# Pairing a minibinder with the strands of crocodile CMRF35-like molecule 9

The target is CMRF35-like molecule 9, isoform X2, from the saltwater crocodile, Crocodylus porosus. The site is built mainly from beta strands and their connecting loops, and the binder is a 91-residue miniprotein.

Target sequence: MEWRPLSLLLWLAFCISGLQAQEYDAVESREEGETLSVQCPYNQQQYREAVKVWYQLRGGTYYQLASTQYTPLGGYQKEASLERTTIQDDNSKGTVTITIKRLQLQDAGVYMCGCFGHNRTVHILKTIQLKVSRREYISYQLNGTSSFSAST

Starting binder: MSAEFDVELDFSDLDDPDDLYEEPVRLENPNNGDDPNEFTAVFFTDPNGGLPGVVLLPLSPLDLDDPEQRAAFEAAIAEAKAEIRRRRAAR

Predicted starting complex, target first:
Amino acid sequence: MEWRPLSLLLWLAFCISGLQAQEYDAVESREEGETLSVQCPYNQQQYREAVKVWYQLRGGTYYQLASTQYTPLGGYQKEASLERTTIQDDNSKGTVTITIKRLQLQDAGVYMCGCFGHNRTVHILKTIQLKVSRREYISYQLNGTSSFSAST
Amino acid sequence: MSAEFDVELDFSDLDDPDDLYEEPVRLENPNNGDDPNEFTAVFFTDPNGGLPGVVLLPLSPLDLDDPEQRAAFEAAIAEAKAEIRRRRAAR
């Protein structure tokens, strides 16, 4: 039996779906406007000053959103921010924390925190799936006790 | 003998292509011991001294002799170039 994908995007989506047996360490659910905080513990003795990274997975490609690398040539910084994302490395405790403020619906997706080891290897610390839901404001009658969202 | 994951990448159509460099990288899950997934890391810099950008393009087993898989890979490269252009244009 001959199987041909109709489009390349379907093939790439198929490769990153649950059909690839991809397992997440956590599934996080948040509402629009909330803050995500992810803690990624690591072996402090091994990775104390290793560069820590935060990637988003899109179509089989990882895009770096934050890093503890100080410059393109190297170096290390314990805290860095880019747009709504902050990475903070407490390397005295062996935990790197990623924070995304003011979540938007398009932030939903798969994310990975990792650290660089030797031999050009990125060691995965934690993989999460983030789900972002609209704030519900059509339920207006319960004034101030619920999230509000636009209906689509 | 070249590694089966050495794929020719052409970024010459970007402004300042000499600001980019490529390294092979592997992703490993230390809890599972699975075989690493192979990627090409494309590093790029903001000419104004911004934080380094990184895109990991998959080099996992693709059959690049298959025209549909080759087109998918070329589309992923084009999307990565578009992302690099967007980040270089941000101020």

In the starting design, binder strand 1 forms backbone hydrogen bonds with target Arg120, Val122 and Ile124, while strand 3 pairs with target Tyr62 and Gln64. The binder's helix lies by target Arg58 and Tyr63.

All structures are computed, and each edit's effect is judged from the modelled interface rather than measured. Every trial is compared with the reference, meaning the best design so far. Edits always refer to the binder.

## The helix and strand 1

Trial 1 combines L62F and A76F. Binder Leu62, in a loop, has no lasting target contact, and Ala76, in the helix, grazes target Thr61. The pair is predicted to be harmful. Phe62 still touches no target residue, Phe76 only brushes target Gly59 and Thr61, and binder Pro52 loses its packing on target Gln69. Neither ring gains a real partner, though the contacts don't fully explain the decline.

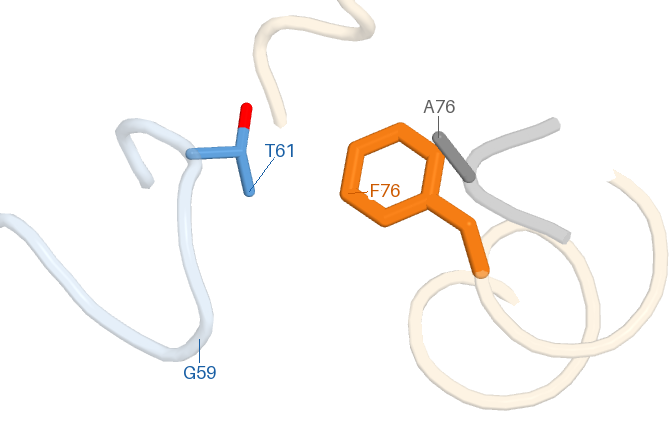
A76F near target Gly59 and Thr61, with the old side chain in gray, the new one in orange and target residues in blue. Dashes in these pictures mark polar contacts in a single prediction; the description keeps to bonds found in a majority of the models.

Trial 2 makes L27G and A75L. Leu27 in strand 1 packs against target Tyr62, Val122 and Ile124, whereas Ala75 in the helix has no regular partner. The prediction is that this is harmful. The binder docks differently, with Gly27 skimming target Ala50 and His118, and Leu75 resting on target Leu12. Glycine has no side chain and favors strands poorly, so losing the leucine's hydrophobic packing is a likely cause.

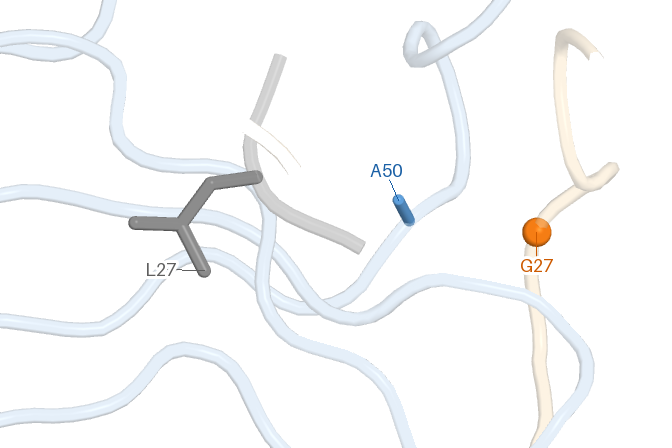
L27G near target Ala50, with the old binder superimposed on the new pose.

Trial 3 brings L27Q, A72N and E83W. Leu27 has the same hydrophobic partners, and the helical Ala72 has none. Binder Glu83, also in the helix, forms a salt bridge with target Arg58 and packs on target Tyr63. Together the edits are predicted to be very harmful. In a different pose, Gln27 just reaches target Ala50, Gly117 and His118, Asn72 makes no contact, and Trp83 keeps only Tyr63. A polar group at a greasy spot and a lost salt bridge could both contribute.

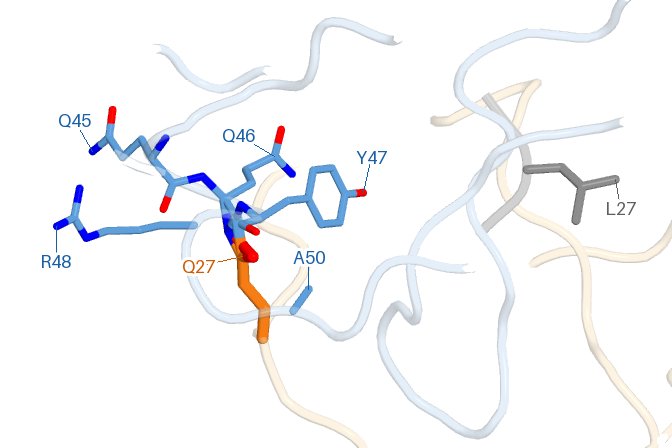
L27Q with target Gln45, Gln46, Tyr47, Arg48 and Ala50, the old binder overlaid on the new pose.

Trial 4 pairs L27V with E79F, changing the leucine on target Tyr62, Val122 and Ile124 and a helix glutamate that lightly touches target Tyr63. This is predicted to be strongly harmful, and the binder has no reliable placement from which to read contacts. Valine is hydrophobic but may be too short to span leucine's partners. Removing an acid near target Arg58 could also matter.

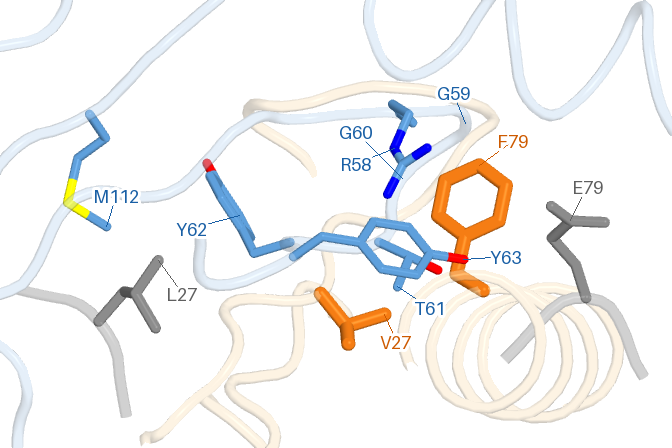
L27V and E79F overlaid on the reference pose, with target Arg58, Gly59, Gly60, Thr61, Tyr62, Tyr63 and Met112.

## Strand 3 and the helix

Trial 5 introduces L57M and E83R. Leu57 in strand 3 grazes target Thr61, and binder Glu83 contacts target Arg58 and Tyr63. The combination is predicted to be very harmful, leaving the docking uncertain. Arginine would replace attraction to Arg58 with repulsion. Both this and the earlier tryptophan remove the acid, which suggests the salt bridge matters, although neither edit comes alone.

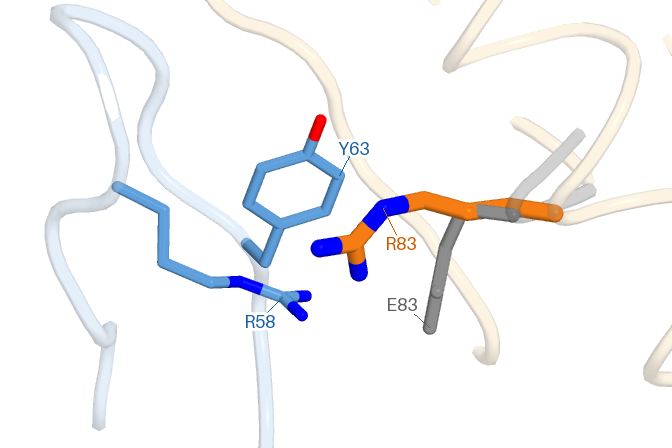
E83R beside target Arg58 and Tyr63, with the variant placed on the reference pose.

Trial 6 tests V54E, L56V and A76P. In strand 3, Val54 packs on target Gln64 and Leu56 on target Tyr55 and Tyr62, and they pair through the backbone with Gln64 and Tyr62 respectively. Ala76 grazes target Thr61. The modelled effect is severely harmful, and no dependable pose emerges. Each edit is suspect: glutamate puts charge at a packing position, valine shortens the reach toward the tyrosines, and proline can break the helix.

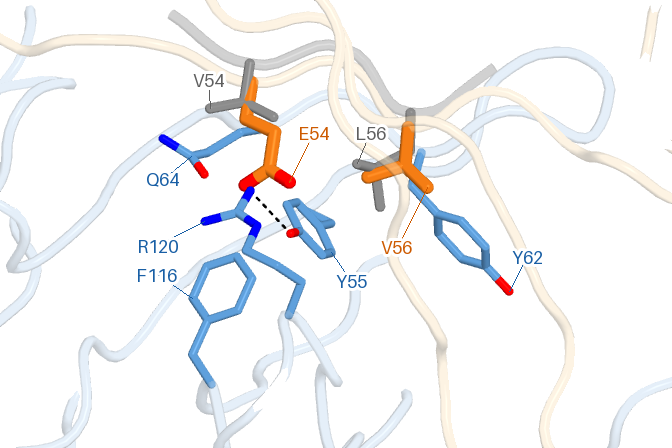
V54E and L56V with target Tyr55, Tyr62, Gln64, Phe116 and Arg120.

## Strands 1 and 2

Trial 7 makes E28D and N37Q. Glu28 in strand 1 packs on target Thr121 and bonds through its backbone to target Val122 and Ile124. Asn37 in strand 2 has no persistent target contact. These edits are predicted to be helpful, and both enter the reference.

Asp28 keeps the backbone bonds, and now packs on and hydrogen-bonds to target His123, while Gln37 still has no partner. The pose shifts, so that binder Phe11, Arg26 and Leu57 gain packing on target Pro72, Thr121 and Thr61 respectively. Binder Pro52 loses target Gln64 and Gln69, and binder Glu83 leaves Tyr63. Engaging His123 may explain the gain, but so may the broader rearrangement.

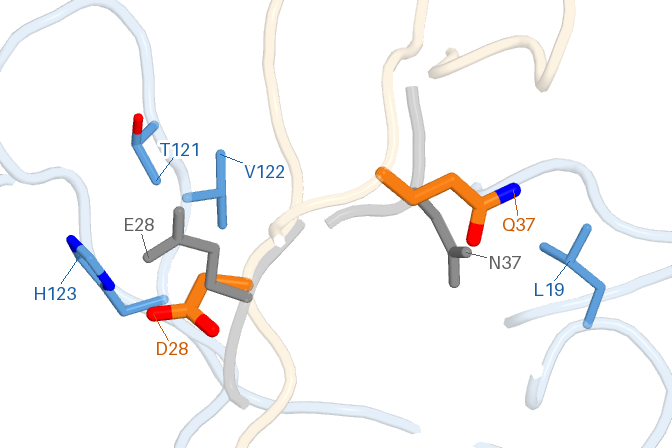
E28D and N37Q with target Leu19, Thr121, Val122 and His123.

Trial 8 applies E23S, D28F and N29D. Binder Glu23 in strand 1 forms a salt bridge with target Arg120, Asp28 engages His123 and the target backbone, and Asn29, in the following loop, packs on target Ile124. The set is predicted to be helpful and becomes the reference.

Phe28 lies across target Thr121 and His123 with its backbone pairing intact. Asp29 stays on Ile124, and Ser23 only brushes Arg120. Binder Leu56 adds target Val122, while Leu57 loses its packing on Thr61. The ring's broad surface plausibly outweighs the lost hydrogen bond and salt bridge, though its share can't be separated. Since aspartate and phenylalanine both appear in gains, contact with His123 may matter more than charge.

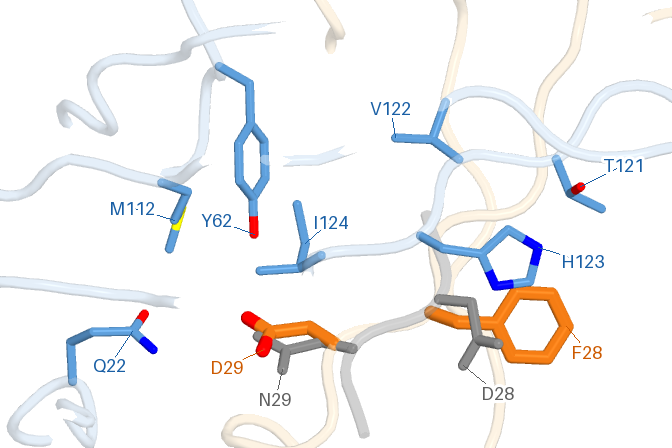
D28F and N29D with target Gln22, Tyr62, Met112, Thr121, Val122, His123 and Ile124.

Trial 9 combines A41E, at a strand 2 position with no stable target contact, and L57V, at the strand 3 residue grazing target Thr61. It is predicted to be highly harmful. Glu41 forms a salt bridge with target Arg120, and Val57 loses touch with the target. The pose shifts, giving binder Pro24, Val25 and Phe43 new contacts. However, binder Phe28 loses target Thr121, Leu56 loses Val122, and Asp6 loses a hydrogen bond to Asn119. The salt bridge may come at the expense of a better overall fit.

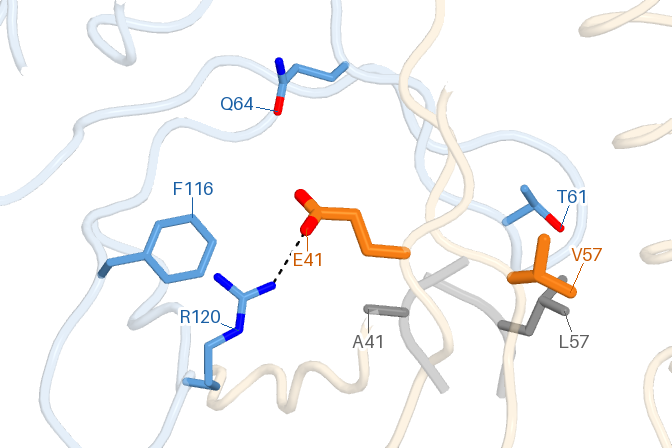
A41E and L57V with target Thr61, Gln64, Phe116 and Arg120.

Trial 10 makes M1S, R26N and F39M. The terminal Met1 skims target Gly74 and Tyr76, Arg26 in strand 1 pairs with the backbone of target Arg120 and Val122, and Phe39 in strand 2 packs on target Tyr62. The edits are predicted to be harmless, with no clear gain, so the reference stays. Ser1 has no contact, Asn26 keeps the backbone bonds, Met39 still covers Tyr62, and binder Leu27 gains packing on Val122. Methionine's flexible hydrophobic chain seems an adequate substitute for the ring.

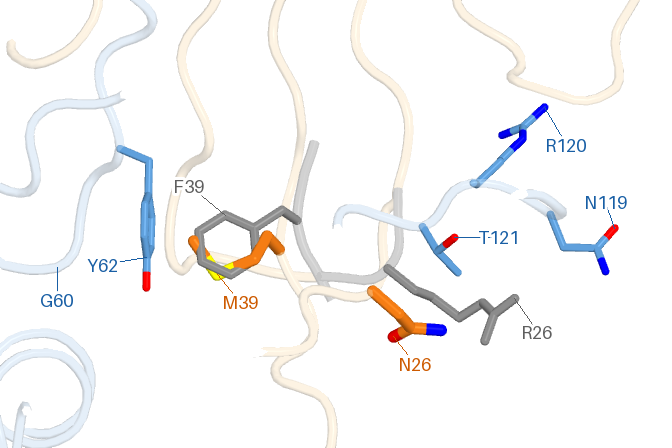
R26N and F39M with target Gly60, Tyr62, Asn119, Arg120 and Thr121.

Trial 11 tries R26T and A82E. Arg26 holds its backbone bonds to target Arg120 and Val122, and the helical Ala82 has no target partner. This is predicted to be essentially neutral and is not carried forward. Thr26 preserves the pairing, Glu82 touches no target residue, and binder Asp6 loses its bond to target Asn119. With three different side chains tolerated, position 26 appears to work mainly through its backbone.

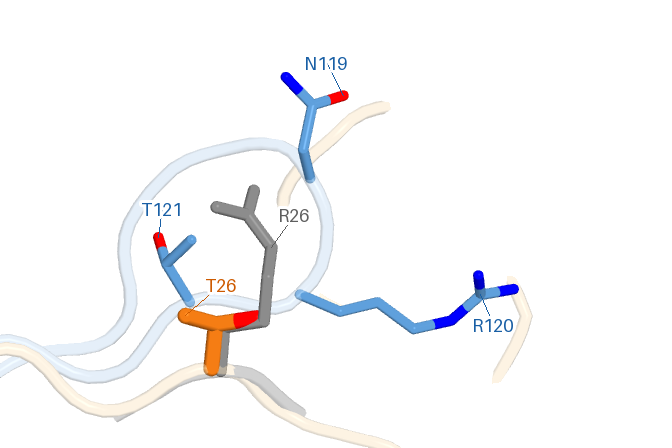
R26T beside target Asn119, Arg120 and Thr121.

Trial 12 introduces F28Y and A80Q. Phe28 covers target Thr121 and His123, and Ala80 in the helix packs on target Tyr63. The prediction is a harmless change, too close to the reference to replace it. Tyr28 reproduces phenylalanine's contacts, suggesting that the ring is what counts. Gln80 keeps Tyr63 and adds a hydrogen bond to the backbone of target Gln64, and binder Leu27 picks up target Val122, without evident benefit.

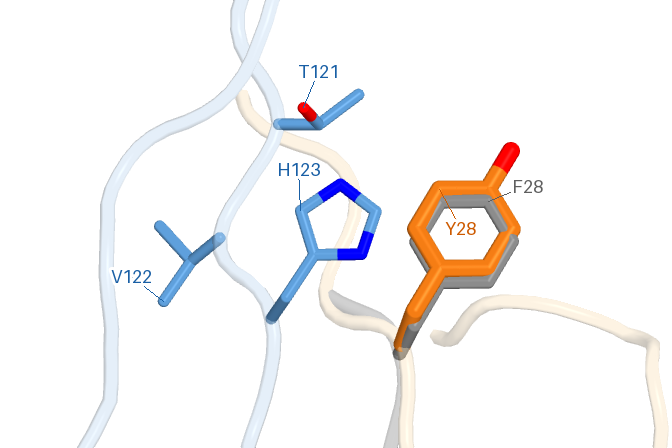
F28Y with target Thr121, Val122 and His123.

## Strand 3 and the surrounding loops

Trial 13 combines S2K, S23Y and V54A. Ser2, near the binder's N-terminus, packs on target Glu49, Ser23 brushes target Arg120, and Val54 packs on and pairs with target Gln64. The result is predicted to be very harmful, with no trustworthy pose. Alanine, like the earlier glutamate, lacks valine's branched hydrophobic shape and strong strand preference, which may loosen the pairing. The new lysine or bulky tyrosine could also be responsible.

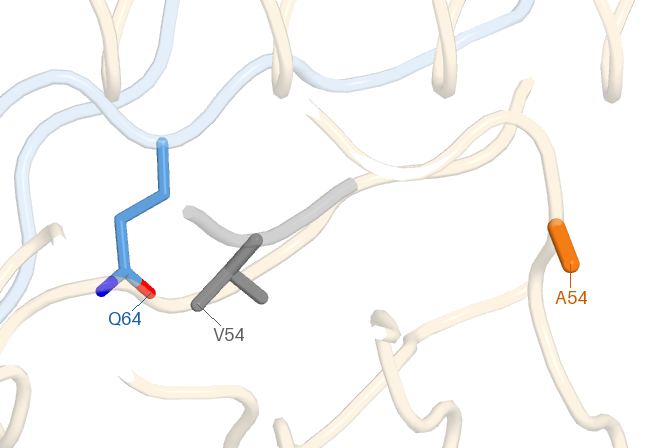
V54A beside target Gln64, with the variant superimposed on the reference pose.

Trial 14 makes L51Q and L56Y. Leu51, in a loop, has no consistent target contact, while Leu56 packs among target Tyr55, Tyr62 and Val122. The pair is predicted to be harmful. Gln51 skims target Gln69, Tyr70 and Pro72. Tyr56 retains both tyrosines and the backbone pairing, and adds a hydrogen bond to Tyr55, but loses Val122. Binder Leu27 also loses target Ile124, and Phe28 loses Thr121. The larger ring may be pushing strand 1 out of its close fit.

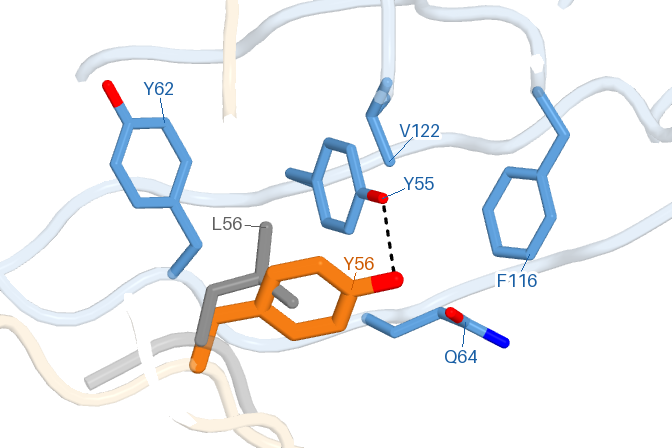
L56Y among target Tyr55, Tyr62, Gln64, Phe116 and Val122.

Trial 15 brings F11K, F39Y and L56Q. The loop residue Phe11 rests on target Pro72, Phe39 on target Tyr62, and Leu56 on target Tyr55, Tyr62 and Val122. These edits are predicted to be severely harmful, and the binder's position is unresolved. All three add polarity at packing positions. Considering valine, tyrosine and glutamine together, position 56 may need both leucine's shape and its hydrophobicity, though each comes with other edits.

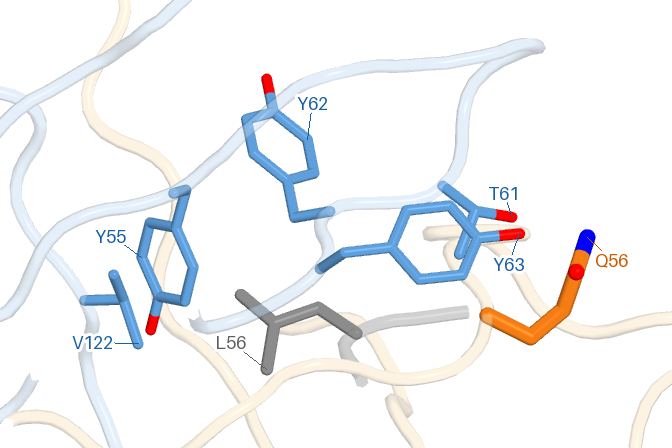
L56Q overlaid on the reference pose, with target Tyr55, Thr61, Tyr62, Tyr63 and Val122.

## The whole interface

The best design overall comes from trial 8 and differs from the start by E23S, E28F, N29D and N37Q. It is predicted to be a large improvement, with a confidently modelled interface.

Final binder: MSAEFDVELDFSDLDDPDDLYESPVRLFDPNNGDDPQEFTAVFFTDPNGGLPGVVLLPLSPLDLDDPEQRAAFEAAIAEAKAEIRRRRAAR

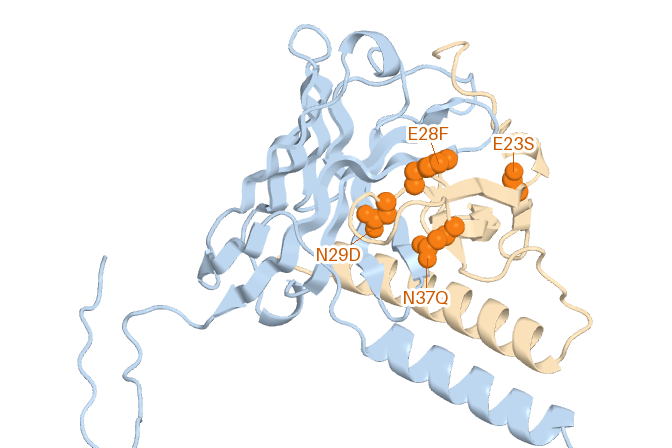
The final complex, with the target in pale blue, the binder in pale orange and side chains that differ from the start as orange spheres.

The predictions favor a binder that pairs with two target strands, using positions 26 and 28 against target Arg120, Val122 and Ile124, and positions 54 and 56 against target Gln64 and Tyr62. They favor leucine at 27 and 56 for the hydrophobic patch around target Tyr62, valine at 54, and phenylalanine or tyrosine at 28 over target Thr121 and His123. Phenylalanine or methionine suits position 39, and an acid at 83 complements target Arg58. The side chain at 26 is comparatively free.

Because edits come in groups, these preferences remain inferences. The predictions argue against shrinking or adding polarity to positions 27, 54 and 56, enlarging 56, removing the acid at 83, or gaining a salt bridge or hydrogen bond at the cost of packing along the paired strands.